# Nanobody design against a phage gp6-like head-tail connector protein

Target, the phage gp6-like head-tail connector protein from Eubacteriales: MLEDIRRYLQITYEDEDTDQVLRGLIERGKQIIDDYAGTPQDYDSEGMPRQLLFDYVRYGRSHALEMFEINFRHDLIALRELAEEKMNENQDTD

Starting nanobody (VHH): QVQLVESGGGLVQPGRSLRLSCAASGYTVSLGASAWYRQAPGKQRELVASITSDGRTMYADSVKGRFTISRDNGKNTVYLQMNSLKPEDTAVYYCNVNGGEYWGQGTQVTVSS

The two are predicted to dock like this:
């Protein structure tokens, strides 16, 4: 996760202070996105949760987190709907 | 150093109830979403129930009306109350928090006559 985030943000230098800030943003981003979706999400596979987490971290580094929910509102709503569908898709064979 | 410990599983007859507990240490369960998953032998792991930091809940259709997820923030513990158990509920039950990062060891639930 951290290495993928560094690549996304084009951070090529080694700096532990930067890495600690990124780790904090990653953890908080997962908590916020999971809450919006209503369930814990998979951030390791390619998909909407991973893209949203990457953008959350990007906004956090720019001190723009108050704009994250506004700018990604439709994506966050779509994520909640998708999480509800996935929950019920695994039950169709019941 | 996050640890999740599931308990409360066992062997019960159909129609009976069990209450599963997921006690957390090193992580505060009220900060984000928590979930219960289950995996029956030869089946995919499936999401059963979830609860958000503000207490919103979701349930799989197969358990709606029978199972209730809850959280005690003072005990840092997430619960799954399972009523009217069926043989189809037989599985290992896992709790999960923080975007799938932390998992418990699982607790076996067997519903059989």
């Amino acid at each position: 996760m951290l290495e993928d985030i560094r690549r996304y943000l084009q951070i090529t230098y080694e700096d532990e202070d930067t890495d600690q800030v990124l780790r904090g943003l990653i953890e908080r981003g997962k908590q916020i996105i999971d809450d919006y979706a209503g369930t814990p999400q998979d951030y390791d596979s390619e998909g909407m949760p991973r893209q949203l987490l990457f953008d959350y971290v990007r906004y956090g580094r720019s001190h723009a987190l108050e704009m994250f929910e506004i700018n990604f509102r439709h994506d966050l709503i779509a994520l909640r709907e998708l999480a509800e569908e996935k929950m019920n898709e695994n039950q169709d064979t019941d | 150093q996050v640890q999740l410990v599931e308990s409360g599983g066992g062997l019960v007859q159909p129609g009976r109830s069990l209450r599963l507990s997921c006690a957390a240490s090193g992580y505060t369960v009220s900060l984000g979403a928590s979930a219960w998953y289950r995996q029956a032998p030869g089946k995919q792991r499936e999401l059963v129930a979830s609860i958000t930091s503000d207490g919103r809940t979701m349930y799989a259709d197969s358990v709606k009306g029978r199972f209730t997820i809850s959280r005690d923030n003072g005990k840092n513990t997430v619960y799954l109350q399972m009523n009217s158990l069926k043989p189809e509920d037989t599985a290992v039950y896992y709790c999960n928090v923080n975007g799938g990062e932390y998992w418990g060891q699982g607790t076996q639930v067997t519903v059989s006559s």

The site comprised a helical stretch of the target around K30, D34 and D35, the following G38-T39-P40 loop, and another helix carrying R80 to N88. The binder's CDR1 and CDR2 lay against the aspartates and loop, CDR3 reached target K30 and D34, and framework residues joined CDR2 at the second helix.

Numbering is sequential along each chain, not an antibody scheme, and residues belong to the binder unless marked as the target's. Every structure and binding effect described here was computed, not measured. Each candidate was made from the baseline, the best design at that point.

Candidate 1. Consider G32L+S34T, which greatly worsened predicted binding. In CDR1, G32 had only grazed target Q31 and D35, and S34 target P40, yet the variant had no reliable pose. Those faint contacts did not explain the loss, though the larger side chains may have disturbed the loop's shape.

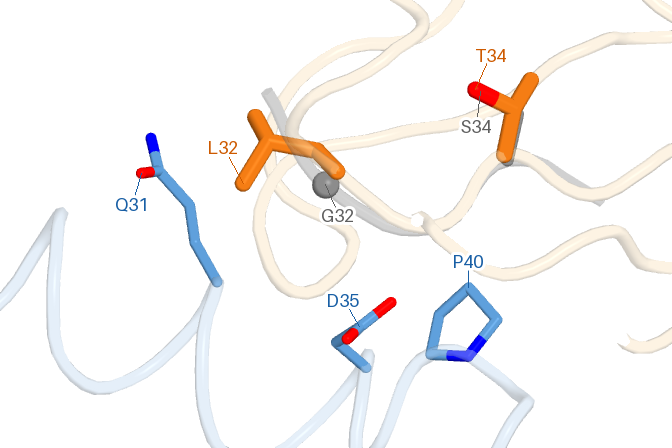
G32L+S34T beside target Q31, D35 and P40, with old side chains gray, new ones orange and target residues blue. Throughout, dashed lines are the polar contacts of just the one model drawn; the text follows the consensus of the predictions, so the two can differ.

Candidate 2. E101D, compared with the baseline, produced tighter predicted binding. This CDR3 residue kept its salt bridge to target K30 and now also packed against it. Aspartate is one methylene shorter than glutamate, which probably allowed a snugger pairing. The swap was carried forward.

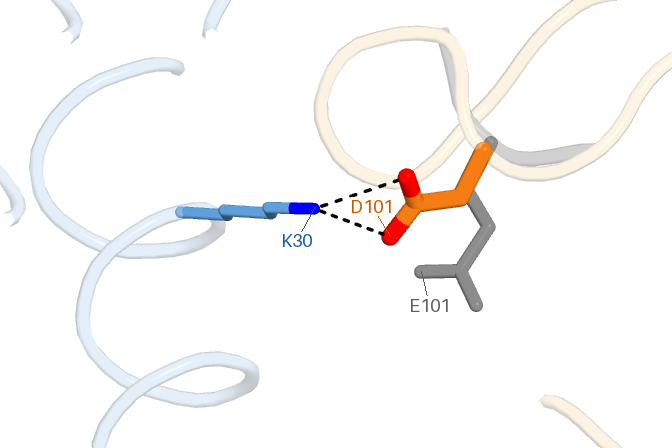
E101D beside target K30.

Candidate 3. D101Q was worth a look, because it impaired modelled binding. Neutral glutamine hydrogen-bonded to target K30 but gave up the salt bridge and packing, suggesting that the negative charge mattered. D101 stayed.

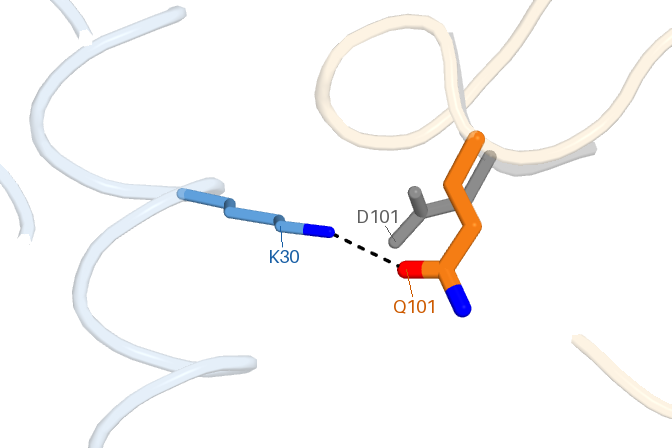
D101Q beside target K30.

Candidate 4. Curator note: with A33L+G100K in place, the binder was predicted to bind better. In CDR1, L33 kept alanine's packing on target D34, T39 and P40 and added target G38, but lost a backbone hydrogen bond to target D35. In CDR3, K100 only brushed target P40, Q41 and D42. Framework Y37 and L47 also gained packing on target P40. Fuller coverage of that proline may have helped, although neither swap was tested alone. Both were kept.

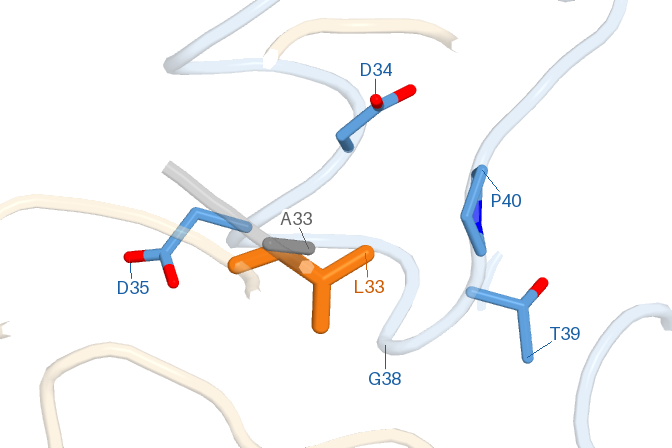
A33L among target D34, D35, G38, T39 and P40.

Candidate 5. With Y27T+T52Y, the binder was expected to hold the target far less firmly. Y27 in CDR1 had skimmed target Q31, while T52 in CDR2 had rested on target D35. No dependable pose emerged, perhaps because a tyrosine ring could not fit where threonine had sat.

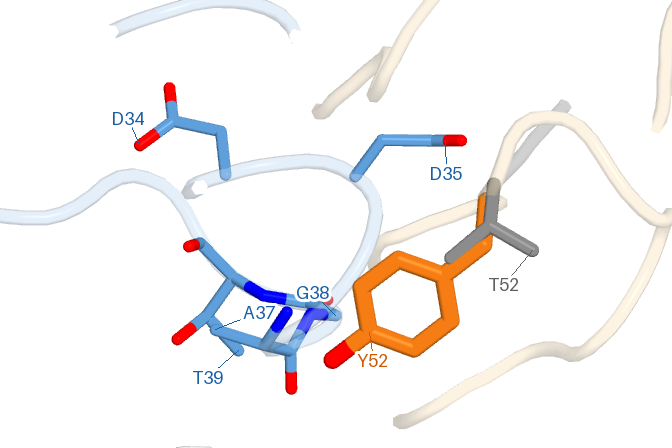
T52Y laid onto the baseline pose, near target D34, D35 and G38.

Candidate 6. Consider T52K+G99W, which sharply worsened predicted binding. T52 had packed against target D35, and the backbone of G99 in CDR3 had hydrogen-bonded to target D34. The variant could not be placed with confidence. Lysine might seem suited to this acidic patch, but both swaps added bulk at close contacts, and either could have crowded the helix.

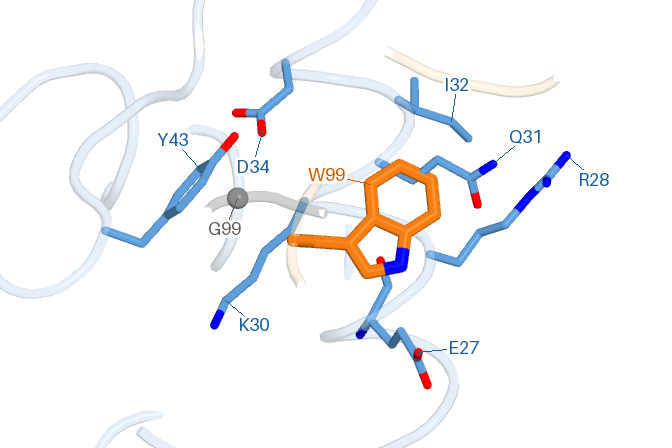
G99W laid onto the baseline pose, near target K30, Q31 and D34.

Candidate 7. L33H, set against the baseline, produced far looser modelled binding. Leucine had nestled against target D34, G38, T39 and P40, whereas histidine left no credible pose. A rigid, polar ring apparently suited this spot much less than an aliphatic side chain.

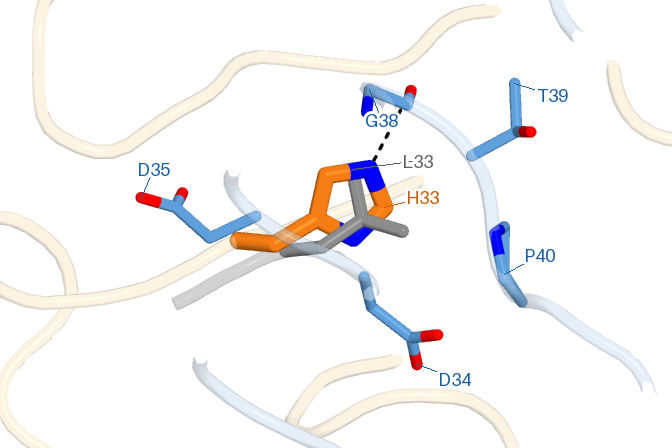
L33H among target D34, G38, T39 and P40.

Candidate 8. Y27H+L33Y merited a look, because it severely impaired predicted binding. It replaced the marginal Y27, near target Q31, and the well-packed L33, and the pose became uncertain. This fitted the idea that position 33 had no room for a ring, though Y27H may have contributed.

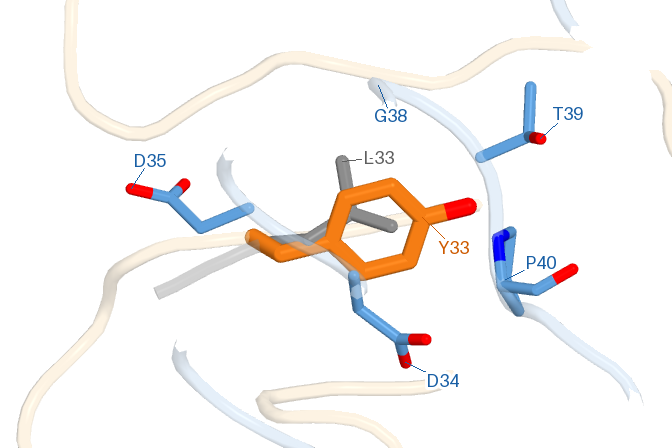
L33Y laid onto the baseline pose, near target D34, G38, T39 and P40.

Candidate 9. Curator note: with A35W in place, the binder was predicted to bind far worse. Tryptophan at this CDR1 position still packed on target P40, but the pose shifted. Y37 left that proline, G99 lost its hydrogen bond to target D34, and D101 its salt bridge to target K30. The large indole probably levered the binder out of position.

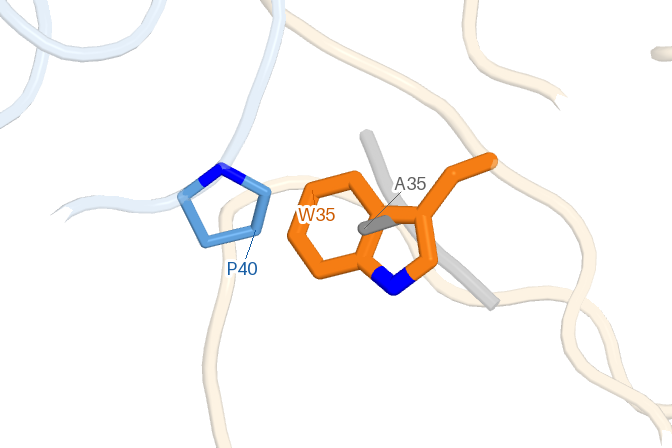
A35W beside target P40.

Candidate 10. With L33V+Y59M, the modelled binder held the target more firmly. V33 still packed on target D34, T39 and P40 but released target G38, while S50 and T52 regained packing on target T39 and G38, respectively. The L31 backbone hydrogen bond moved from target Q31 to target R28. Position 59 in CDR2 merely grazed target M87 before and after. The smaller valine may have let CDR2 settle closer, but its effect was not isolated. Both swaps entered the baseline.

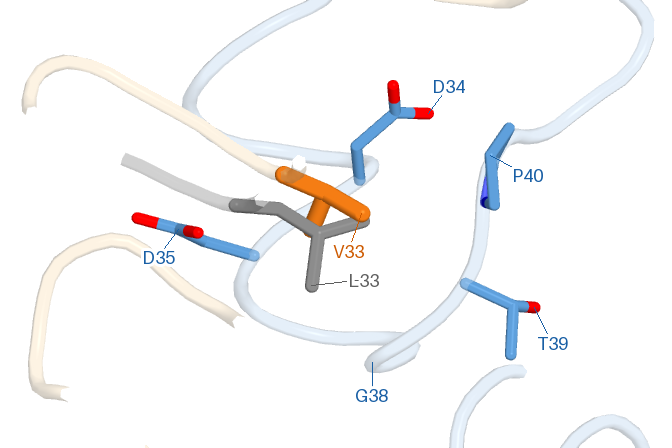
L33V among target D34, G38, T39 and P40.

Candidate 11. Consider L31I+D101E, which worsened predicted binding. In CDR1, I31 packed on target Q31 in place of the backbone bond to target R28. E101 retained the salt bridge to target K30 without the packing. That reversal of candidate 2 probably accounted for some of the loss.

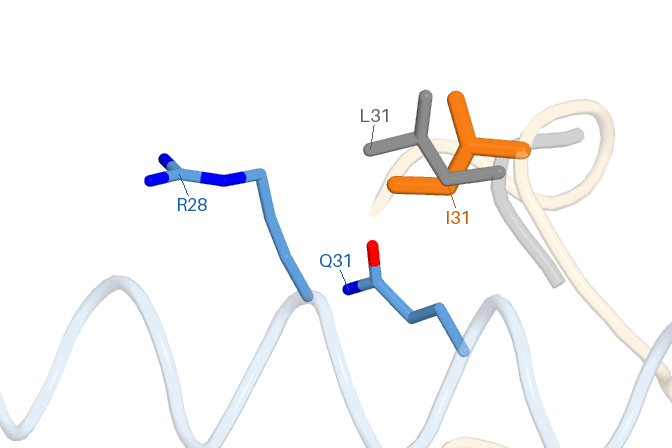
L31I beside target R28 and Q31.

Candidate 12. V33I+R56K, compared with the baseline, produced much looser computed binding. I33 reached target G38, while S50 and T52 lost their packing on the target loop. In CDR2, K56 lacked arginine's hydrogen bond to the target D35 backbone, yet remained near the like-charged target R80. Since leucine had been tolerated at 33 with similar contacts, size alone was an unlikely cause. Isoleucine's branching or the lost arginine bond could have mattered.

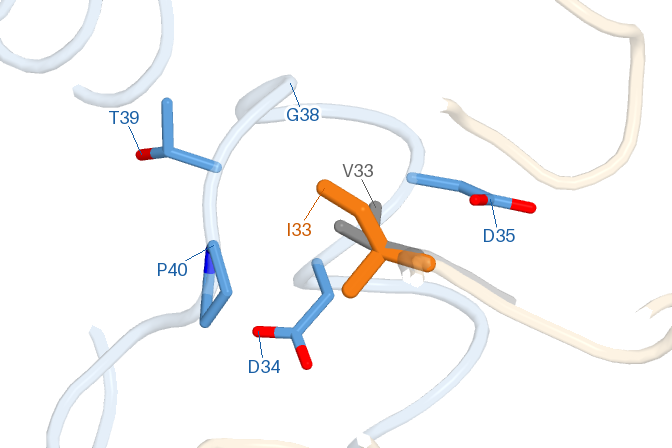
V33I among target D34, G38, T39 and P40.

Candidate 13. Y27G+L31V was worth a look, because it greatly impaired predicted binding. G27 made no steady contact, and V31 lost the backbone bond to target R28. Although K100 gained a salt bridge to target E27, it and Y37 came off target P40, and G99 lost its bond to target D34. Trimming both side chains may have loosened CDR1 and unsettled its neighbors.

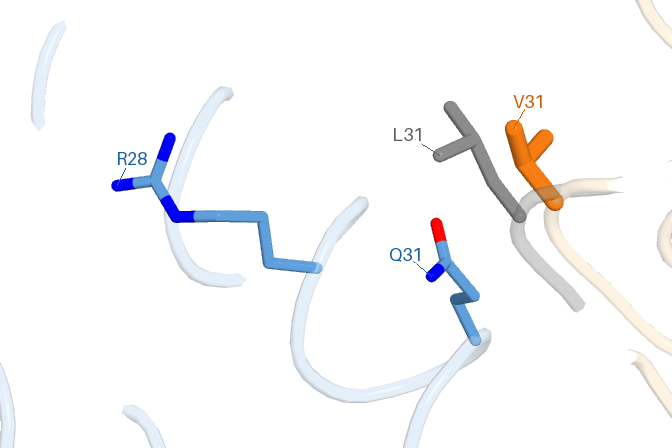
L31V beside target R28 and Q31.

Candidate 14. Curator note: with G32S+K100E in place, the binder was expected to bind worse. S32 gained packing on target Q31 and a hydrogen bond to its backbone. However, K100 had by now been packing on target P40 and Q41, and glutamate scarcely reached the proline. L31 also lost its bond to target R28, and D101 its packing on target K30. These losses apparently outweighed the new contacts.

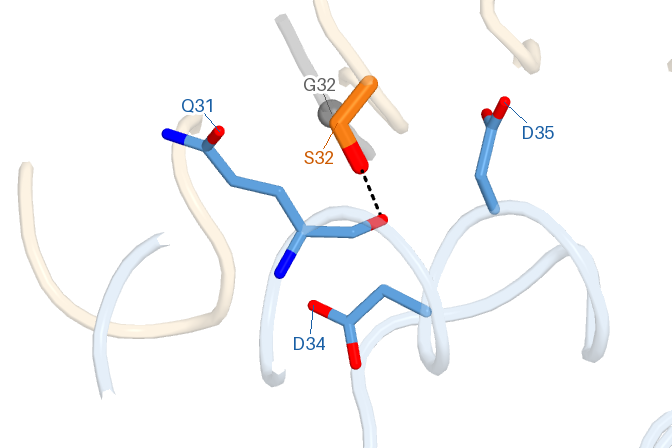
G32S beside target Q31, D34 and D35.

Candidate 15. With S53A+N96D, the binder was predicted to hold the target far less firmly. In CDR2, A53 kept the backbone hydrogen bond to target D35 but lacked the hydroxyl that had also bonded to it. In CDR3, position 96 stayed at the fringe of target P40, while L31, Y37 and G99 lost contacts. The missing hydroxyl or the added charge near an acidic site could have been responsible.

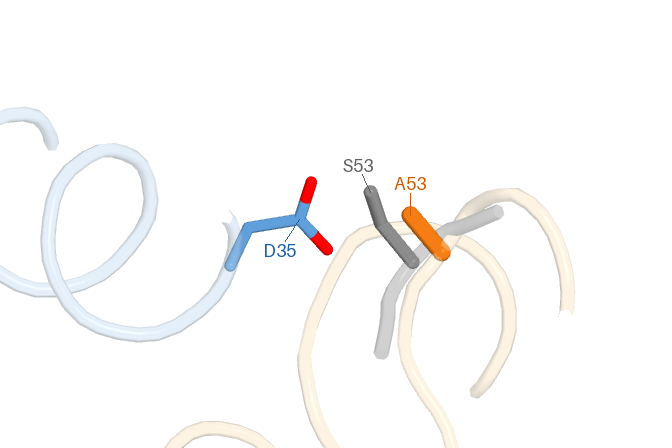
S53A beside target D35.

Candidate 16. Consider L31H+S50D, which drastically worsened modelled binding. L31 had bonded to target R28, and S50 in CDR2 had hydrogen-bonded to the target G38 backbone and packed on target T39. No trustworthy pose remained. Burying a carboxylate against that backbone was plausibly costly, though the histidine's share was unknown.

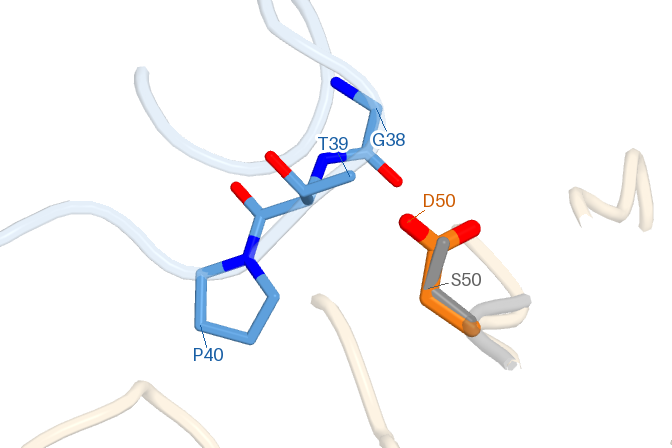
S50D laid onto the baseline pose, near target G38, T39 and P40.

The best design was candidate 10, which carried A33V+Y59M+G100K+E101D relative to the start. It was predicted to bind far better than the starting nanobody, with a confidently modelled interface.

Final sequence: QVQLVESGGGLVQPGRSLRLSCAASGYTVSLGVSAWYRQAPGKQRELVASITSDGRTMMADSVKGRFTISRDNGKNTVYLQMNSLKPEDTAVYYCNVNGKDYWGQGTQVTVSS

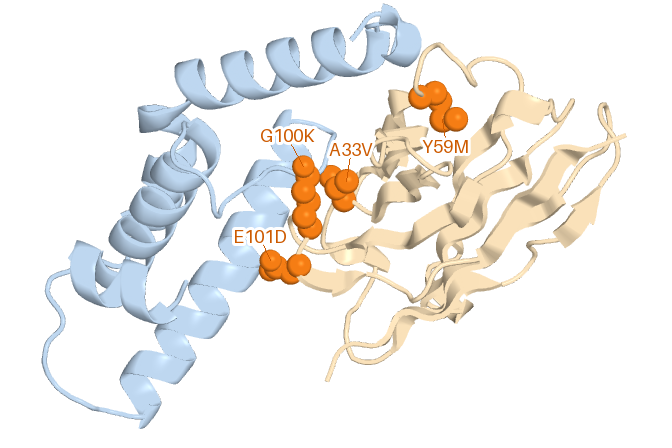
The final complex, with the target pale blue, the binder pale orange and side chains that differ from the start as orange spheres.

Overall, the predictions favored a compact surface against the target's G38-T39-P40 loop: a modest aliphatic residue at 33, valine in the best design, and a small one at 35, supported by Y37 and L47. Around target D34, D35 and G38, they favored retaining the hydrogen bonds of S50, S53, R56 and the G99 backbone, along with a small T52. Aspartate at 101 was the preferred partner for target K30, while L31 bonded to target R28 and K100 lay along target P40 and Q41.

The predictions disfavored rings at 33 and 35 and loss of the charge at 101. On the weaker evidence of paired swaps, they also disfavored bulk at 52 or 99, acids at 50 or 100, and replacing L31, G32, S53 or R56.